# Refining a helical minibinder against a TetR-type protein

The starting design is a 64-residue, three-helix minibinder that rests mainly on its second helix. Its target is an HTH TetR-type domain-containing protein.

Target: MARYAKEHKQVTRQRIIERAGHRFKQDGIDGSGISTLMSDAGLTNGAFYAHFESKDDLVAHVVAEQLRAQVKQYDTLRPGREGLEDFIRWYLSPEHRDNPGDGCPSAALLDEIGRCGDATKDAYTDGAKAILDELAARLAPEDPQSARSQAIGLYTMAVGTLQLSRALSDRKFSDEVLEQGIENALAFAR

Starting design: MSEEEEEELEELFERLKRPIERLAEKGNVKAAAKAQFLLWRAMNRRDVGFEEILEEFIRVVRSA

Backbone model:
């Protein structure tokens, strides 16, 4: 009885984190209240405090999980520069621009994370380092550490390009930004 | 989800990487990017919308 209740509570907690991640990336952290987040998970507001101390506590866990999941995704890319090209073309795709809830947490949340407390910024810092390691290993498989600066440049270029493309009301101009971003990133990664 | 079911899903995801790679090798880079995103969405949405995502993945890789 107690063992099954503990396992059920852990599954429920993970569901809250996953659904909150999608909601935060889609609507922003400040735009997403506890009642909406619990409704997304099929739960009452009272259930929230069984799992988290506050919304800030939830946010820190969501950021950690989102970056961990992204590292796992990036592990599926082909090795070396072929995988970098796959990354660039996916990252700056119209599908990624138009589906922030299912996409990169950095592009969707970066500005809001910068205004969060230390627990959230620590989680982001750890995750960002891991993402940069994934990129550096593909830039320089024999010596990833030598490509750390280039990985930073590539990632910031990709994130900034995607963010700009999402802010534009002119769809054709937004498409142009994405297409030019791919060309620039491919040239930079050479 | 049981350990056996989790292992089966991970094996499926590993197999689905090859169609994406073939699209990229043929130069069909837009289809490859779309298929890649669909694979990652499937990995994240194992309980809701999973079958629909996989159906779209198959459609993308076959029509390209």
């Amino acid at each position: 009885m107690a063992r099954y209740a503990k396992e059920h509570k852990q599954v429920t907690r993970q569901r809250i984190i996953e659904r909150a991640g999608h909601r935060f990336k889609q609507d922003g952290i400040d735009g997403s209240g506890i009642s909406t987040l619990m409704s997304d998970a099929g739960l009452t507001n009272g259930a929230f405090y069984a799992h988290f101390e506050s919304k800030d506590d939830l946010v820190a866990h969501v950021v950690a999980e989102q970056l961990r999941a992204q590292v796992k995704q990036y592990d599926t890319l082909r090795p070396g520069r072929e995988g970098l090209e796959d990354f660039i073309r996916w990252y700056l795709s119209p599908e990624h621009r138009d589906n922030p809830g299912d996409g990169c947490p950095s592009a969707a949340l970066l500005d809001e994370i910068g205004r969060c407390g230390d627990a959230t910024k620590d989680a982001y810092t750890d995750g960002a380092k891991a993402i940069l390691d994934e990129l550096a290993a593909r830039l320089a498989p024999e010596d990833p550490q030598s490509a750390r600066s280039q990985a930073i440049g590539l990632y910031t270029m990709a994130v900034g390009t995607l963010q700009l493309s999402r802010a534009l009301s002119d769809r054709k101009f937004s498409d142009e930004v994405l297409e030019q971003g791919i060309e620039n990133a491919l040239a930079f990664a050479r | 989800m049981s350990e056996e079911e989790e292992e089966e899903l991970e094996e499926l995801f590993e197999r689905l990487k090859r169609p994406i790679e073939r699209l990229a090798e043929k130069g069909n880079v837009k289809a490859a990017a779309k298929a890649q995103f669909l694979l990652w969405r499937a990995m994240n949405r194992r309980d809701v919308g999973f079958e629909e995502i996989l159906e779209e993945f198959i459609r993308v890789v076959r029509s390209a």

The binder's Phe37 and Trp40 both lie against the target's Trp90. Nearby, binder Arg41 forms a salt bridge with target Asp102, and binder Asp47 forms another with target Arg19. The first helix adds contacts with the target's Thr76 and Arg78.

All structures and outcomes here come from computation rather than measurement. Each candidate makes one change to the working design, the best so far, and is compared with it.

## Arg41 to Leu

Arg41, on the binder's second helix, packs against and pairs with Asp102 in a target loop. Leu is predicted to destabilize the complex severely, and no reliable pose emerges. The likely cause is that a hydrocarbon side chain cannot pair with the carboxylate. Arg stays.

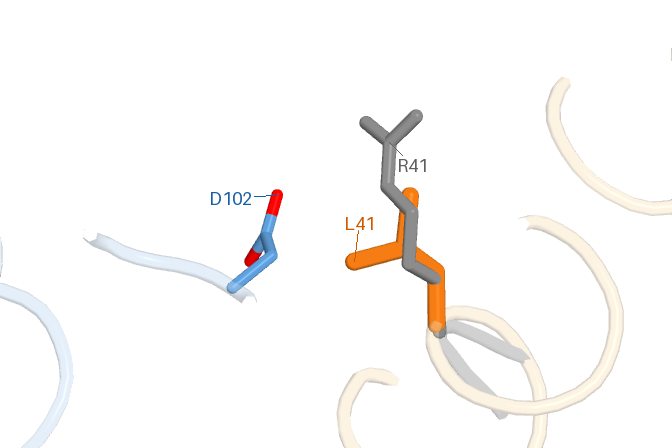
Arg41 to Leu, overlaid on the earlier pose near target Asp102, with the old side chain gray, the new one orange and target residues blue. Here and below, any dashes link polar atoms that lie close in one sampled model; the description keeps to bonds found in a majority of the models.

## Asp47 to Ser

In the loop after that helix, binder Asp47 pairs with target Arg19. Ser is expected to leave affinity about the same. It hydrogen-bonds to the same arginine, while binder Gln36 and Met43 gain contacts with target Thr76 and Gln73, respectively. A neutral polar partner seems sufficient, but the working design keeps Asp.

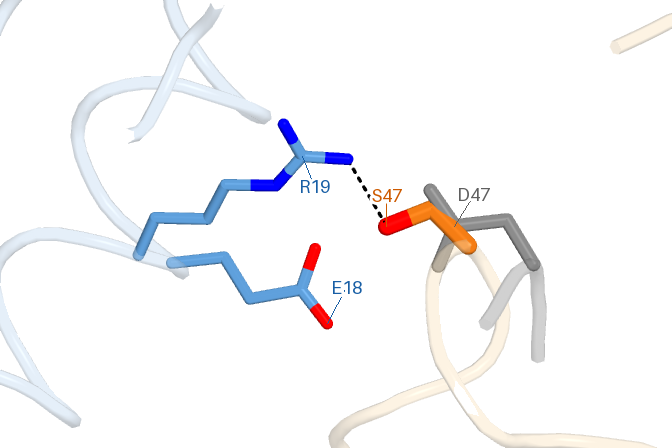
Asp47 to Ser beside target Glu18 and Arg19.

## Ser63 to Gly

Ser63, at the end of the binder's third helix, has no lasting target contact. This candidate is an equally good predicted binder. Gly makes no contact either, and small shifts elsewhere bring no net benefit, so Ser remains.

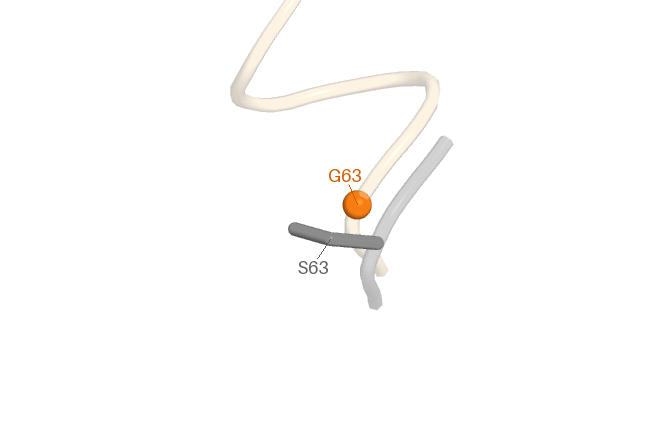
Ser63 to Gly, with no target residue close enough to show.

## Gln36 to Asp

Gln36, on the binder's second helix, only grazes the target's Thr76 and Leu77. Asp is expected to reduce affinity sharply, and the binder can no longer be placed with confidence. A short, acidic side chain may be a poor match for the greasy Leu77 and Trp90 on the target. The change is dropped.

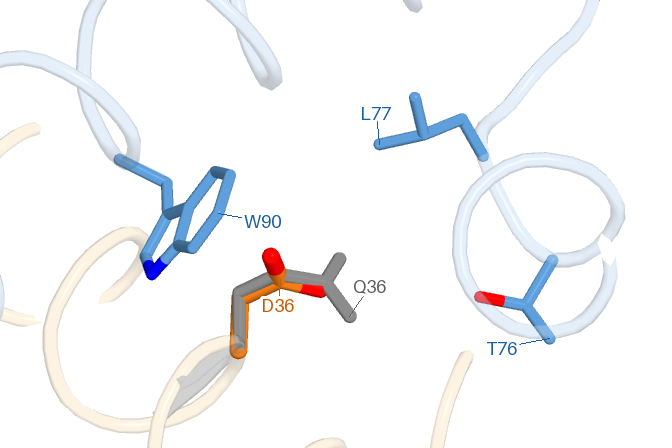
Gln36 to Asp, overlaid on the earlier pose near target Thr76, Leu77 and Trp90.

## Phe37 to Tyr

Binder Phe37 nestles among the target's Trp90, Glu95, His96, Asn99, Asp102 and Gly103. With Tyr, the candidate is a far poorer predicted binder and lacks a dependable pose. The pocket may have no room for the added hydroxyl, so Phe stays.

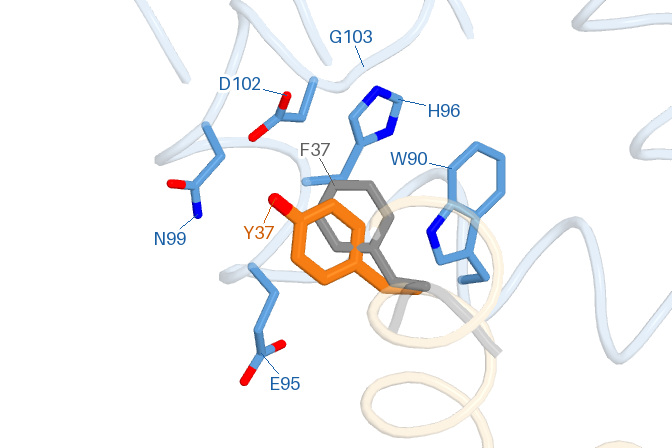
Phe37 to Tyr among target Trp90, Glu95, His96, Asn99, Asp102 and Gly103.

## Arg46 to Lys

Arg46 sits in a binder loop without consistently touching the target. Lys is predicted to leave the complex about as stable as before. It preserves the charge and likewise finds no steady partner, which probably explains the tie. Arg is kept.

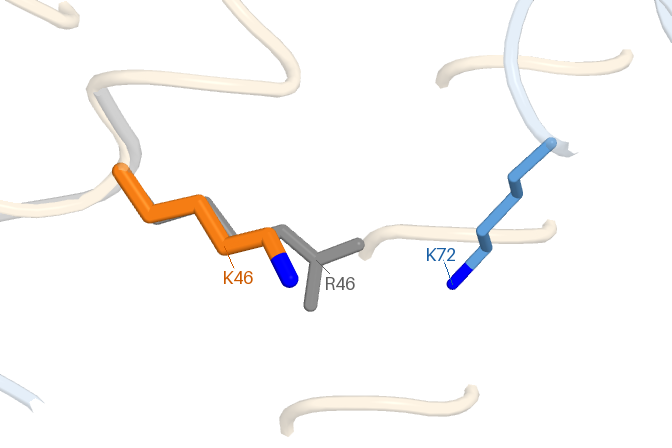
Arg46 to Lys near target Lys72.

## Glu21 to Lys

On the binder's first helix, Glu21 lies against target Arg78. Lys is expected to reduce affinity. It only brushes Arg78, and binder Trp40 loses touch with target Tyr74, although binder Gln36 and Arg45 gain contacts. Repulsion between the lysine and Arg78 is a plausible cause. Glu remains.

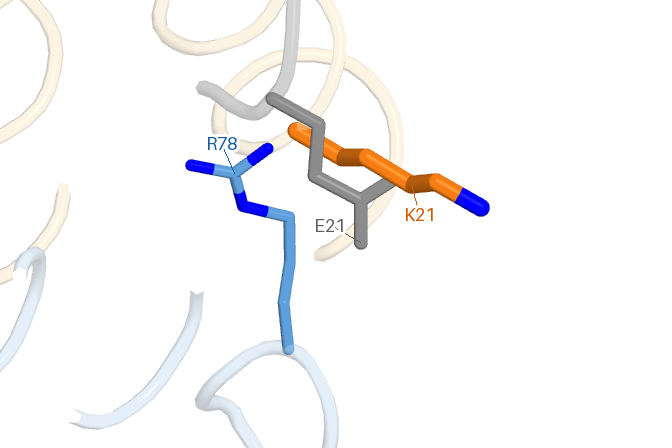
Glu21 to Lys beside target Arg78.

## Phe37 to Leu

This change returns to the binder ring lodged between the target's Trp90 and its Asn99 loop. Leu is predicted to destabilize the complex greatly, leaving no trustworthy pose. Taken with Tyr, this suggests the pocket needs Phe's particular size and flat shape, and that hydrophobicity alone is insufficient. Phe is retained.

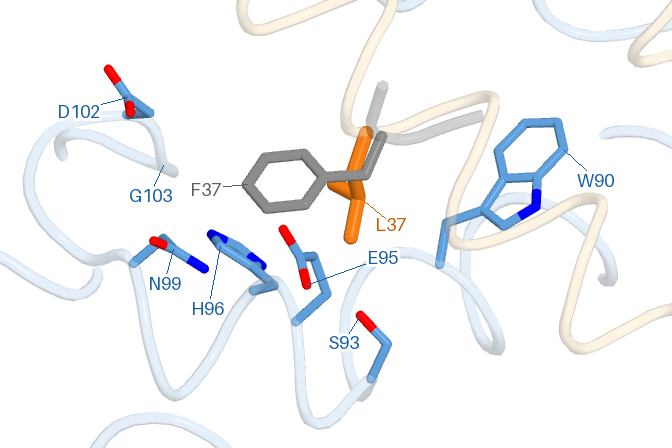
Phe37 to Leu, with surrounding target residues including Trp90, His96 and Asn99.

## Gln36 to Thr

Here the binder glutamine that skims target Thr76 and Leu77 gives way to a small, neutral residue. The candidate is a much poorer predicted binder. Thr makes only glancing contact with target Trp90, while binder Arg45 settles against target Asp102. These contacts do not explain so large a drop, though Thr's short reach and lower helix propensity may contribute. The change is discarded.

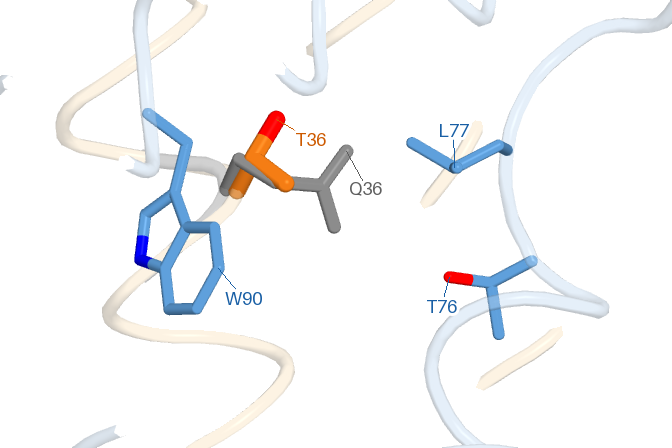
Gln36 to Thr near target Thr76, Leu77 and Trp90.

## Gln36 to Arg

The same binder glutamine, at the fringe of target Thr76 and Leu77, now becomes a longer, basic residue. The change is predicted to stabilize the complex. Arg36 packs against the target's Leu77, Asp86 and Trp90 and forms a salt bridge with Asp86. In exchange, binder Trp40 loses its hydrogen bond to the backbone of target Gln73, and binder Met43 leaves target Thr76.

Arginine probably suits this spot because its long stem can lie along the hydrophobic surface while its tip reaches the acid. This candidate becomes the working design.

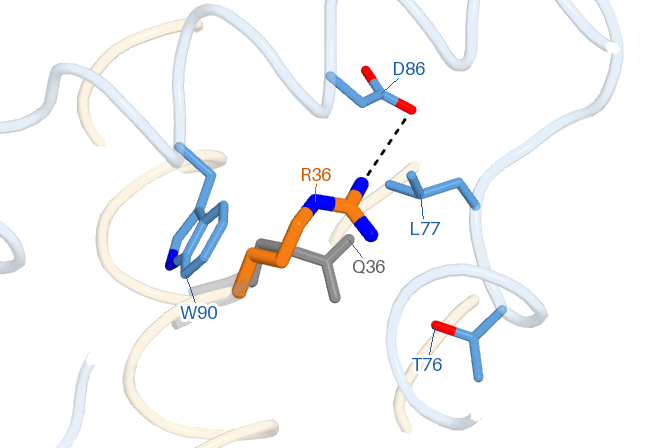
Gln36 to Arg with target Thr76, Leu77, Asp86 and Trp90.

## Arg41 to Phe

This candidate puts an aromatic ring in place of the binder arginine paired with target Asp102. A large reduction in affinity is expected. The binder adopts a different pose, with Phe41 against the target's Leu77, Asp86 and Trp90. Like Leu, Phe cannot form the salt bridge, which suggests that this charge pair helps set the binder's orientation. Arg41 stays.

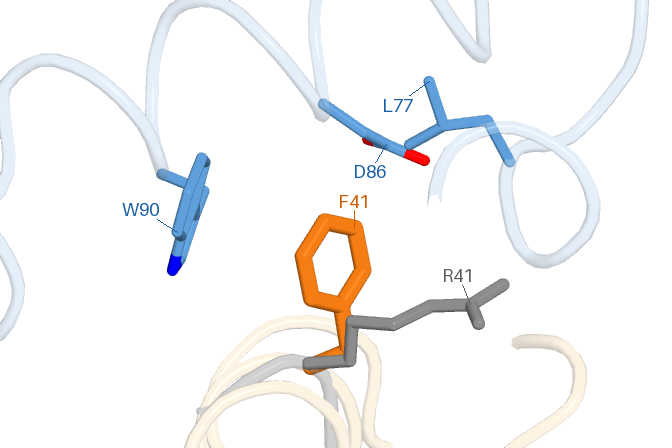
Arg41 to Phe with the two binders superimposed, showing target Leu77, Asp86 and Trp90.

## Glu10 to His

Glu10, on the binder's first helix, has no regular partner on the target. His makes little difference to predicted affinity. It too stays out of contact, and a new salt bridge between binder Glu25 and target Arg78 yields no clear gain. The working design keeps Glu.

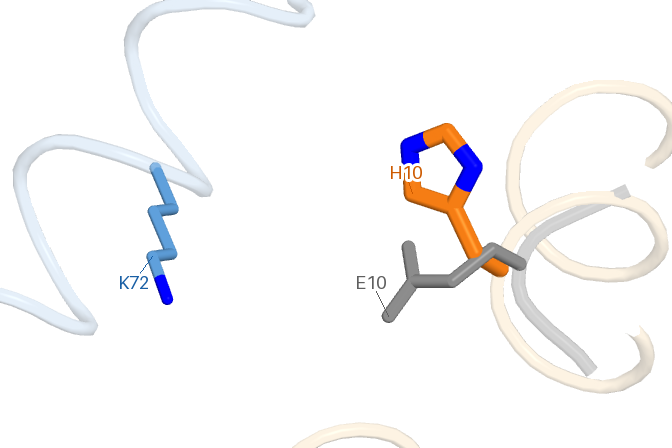
Glu10 to His near target Lys72.

## Arg36 to Phe

Binder Arg36 lies along target Leu77 and Trp90 and pairs with Asp86. Phe is predicted to destabilize the complex strongly, and no convincing pose is found. A rigid ring offers hydrophobic surface but nothing for the carboxylate. Across the residues tried, this position appears to favor a long, flexible side chain with a polar tip, so Arg remains.

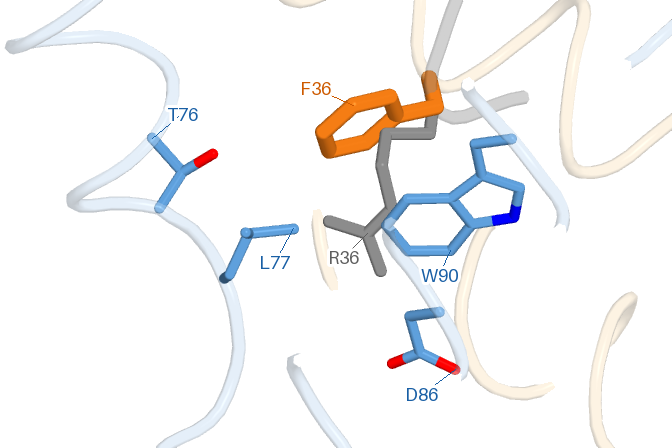
Arg36 to Phe with target Thr76, Leu77, Asp86 and Trp90.

## Trp40 to Phe

Trp40, on the binder's second helix, packs against the target's Gln73, Tyr74, Leu77 and Trp90. It also hydrogen-bonds to target Thr76 and, through its backbone, to Gln73. Phe is expected to enhance affinity.

The smaller ring keeps the backbone bond and the packing on Gln73 and Trp90, but gives up the rest. Binder Arg36 now hydrogen-bonds to target Thr76, and binder Met43 packs against target Lys72 and Thr76. Removing bulk may let these neighbors settle closer to the target. This is the new working design.

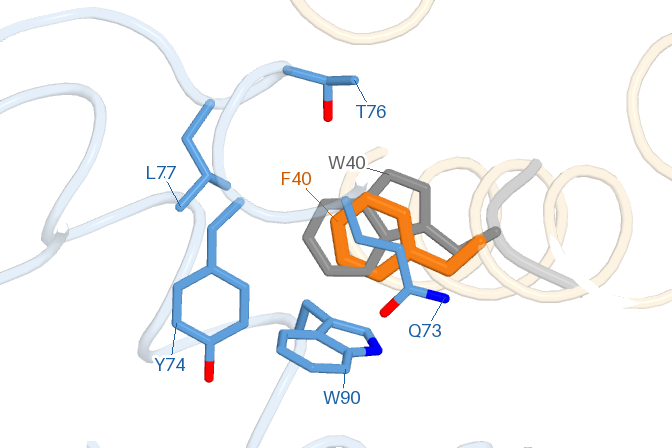
Trp40 to Phe among target Gln73, Tyr74, Thr76, Leu77 and Trp90.

## Glu21 to Asn

Binder Glu21, still resting on target Arg78, becomes a neutral amide. The candidate is neither a better nor a poorer predicted binder. Asn maintains the contact, though binder Arg36 loses its hydrogen bond to target Thr76. Alongside the Lys result, this suggests that avoiding a positive charge matters more than supplying a negative one. Glu is kept.

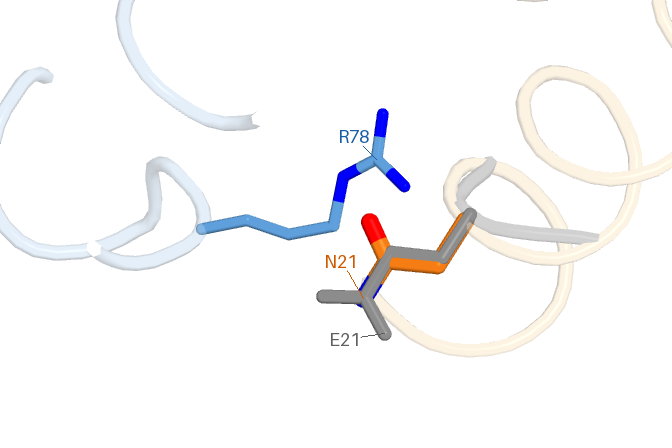
Glu21 to Asn beside target Arg78.

## Val29 to Ser

Near the start of the binder's second helix, Val29 touches target Arg89. Predicted affinity is essentially unchanged with Ser. It touches the same arginine, so this contact apparently does not require a hydrophobic side chain. Val stays.

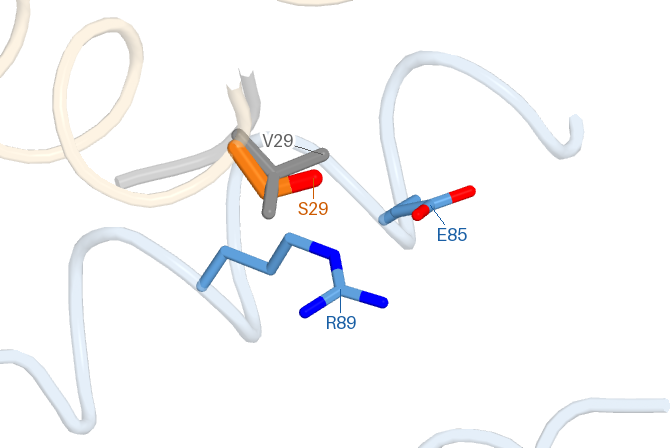
Val29 to Ser near target Glu85 and Arg89.

## Asn44 to Gln

Asn44, at the far end of the binder's second helix, hydrogen-bonds to target Gln73. Gln is predicted to have little effect on the stability of the complex. The longer amide bonds instead to target Lys25 and the backbone of target Asp102, apparently an even trade. Asn is retained.

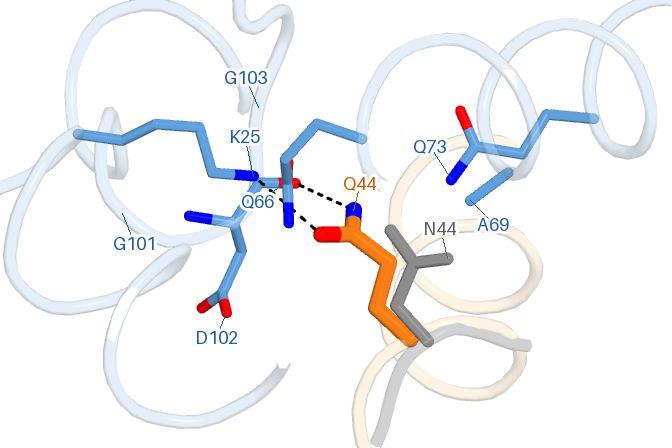
Asn44 to Gln, with nearby target residues including Lys25, Gln73 and Asp102.

## The resulting design

The best design carries Gln36 to Arg and Trp40 to Phe. It is a far better predicted binder than the starting design, and its interface is modelled with confidence.

Final design: MSEEEEEELEELFERLKRPIERLAEKGNVKAAAKARFLLFRAMNRRDVGFEEILEEFIRVVRSA

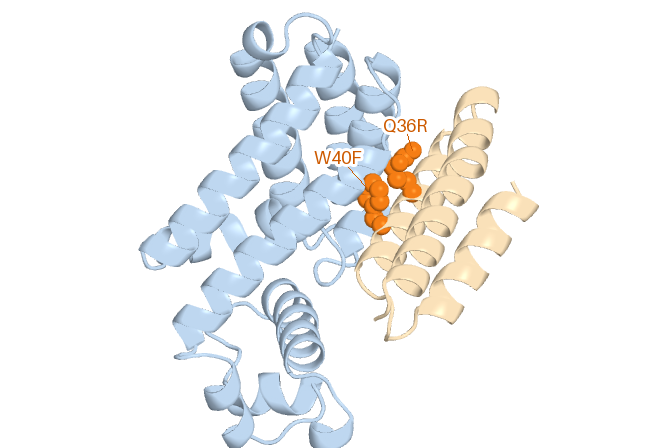
The whole final complex, with the target pale blue, the binder pale orange and the side chains that differ from the start as orange spheres.

## What this target wants from a binder

The predictions favor a helix that presents two phenylalanines and two arginines. Binder Phe37 fills the pocket beside target Trp90 and His96, and Phe40 serves better than the bulkier Trp against target Gln73 and Trp90. Binder Arg36 reaches across target Leu77 to Asp86, while Arg41 pairs with target Asp102.

The same predictions argue against Tyr or Leu at binder position 37, short or aromatic side chains at 36, hydrophobic ones at 41, and a positive charge at 21, facing target Arg78. Binder positions 10, 29, 44, 46, 47 and 63 each tolerate the one substitution tried, so they look like the places with the most freedom.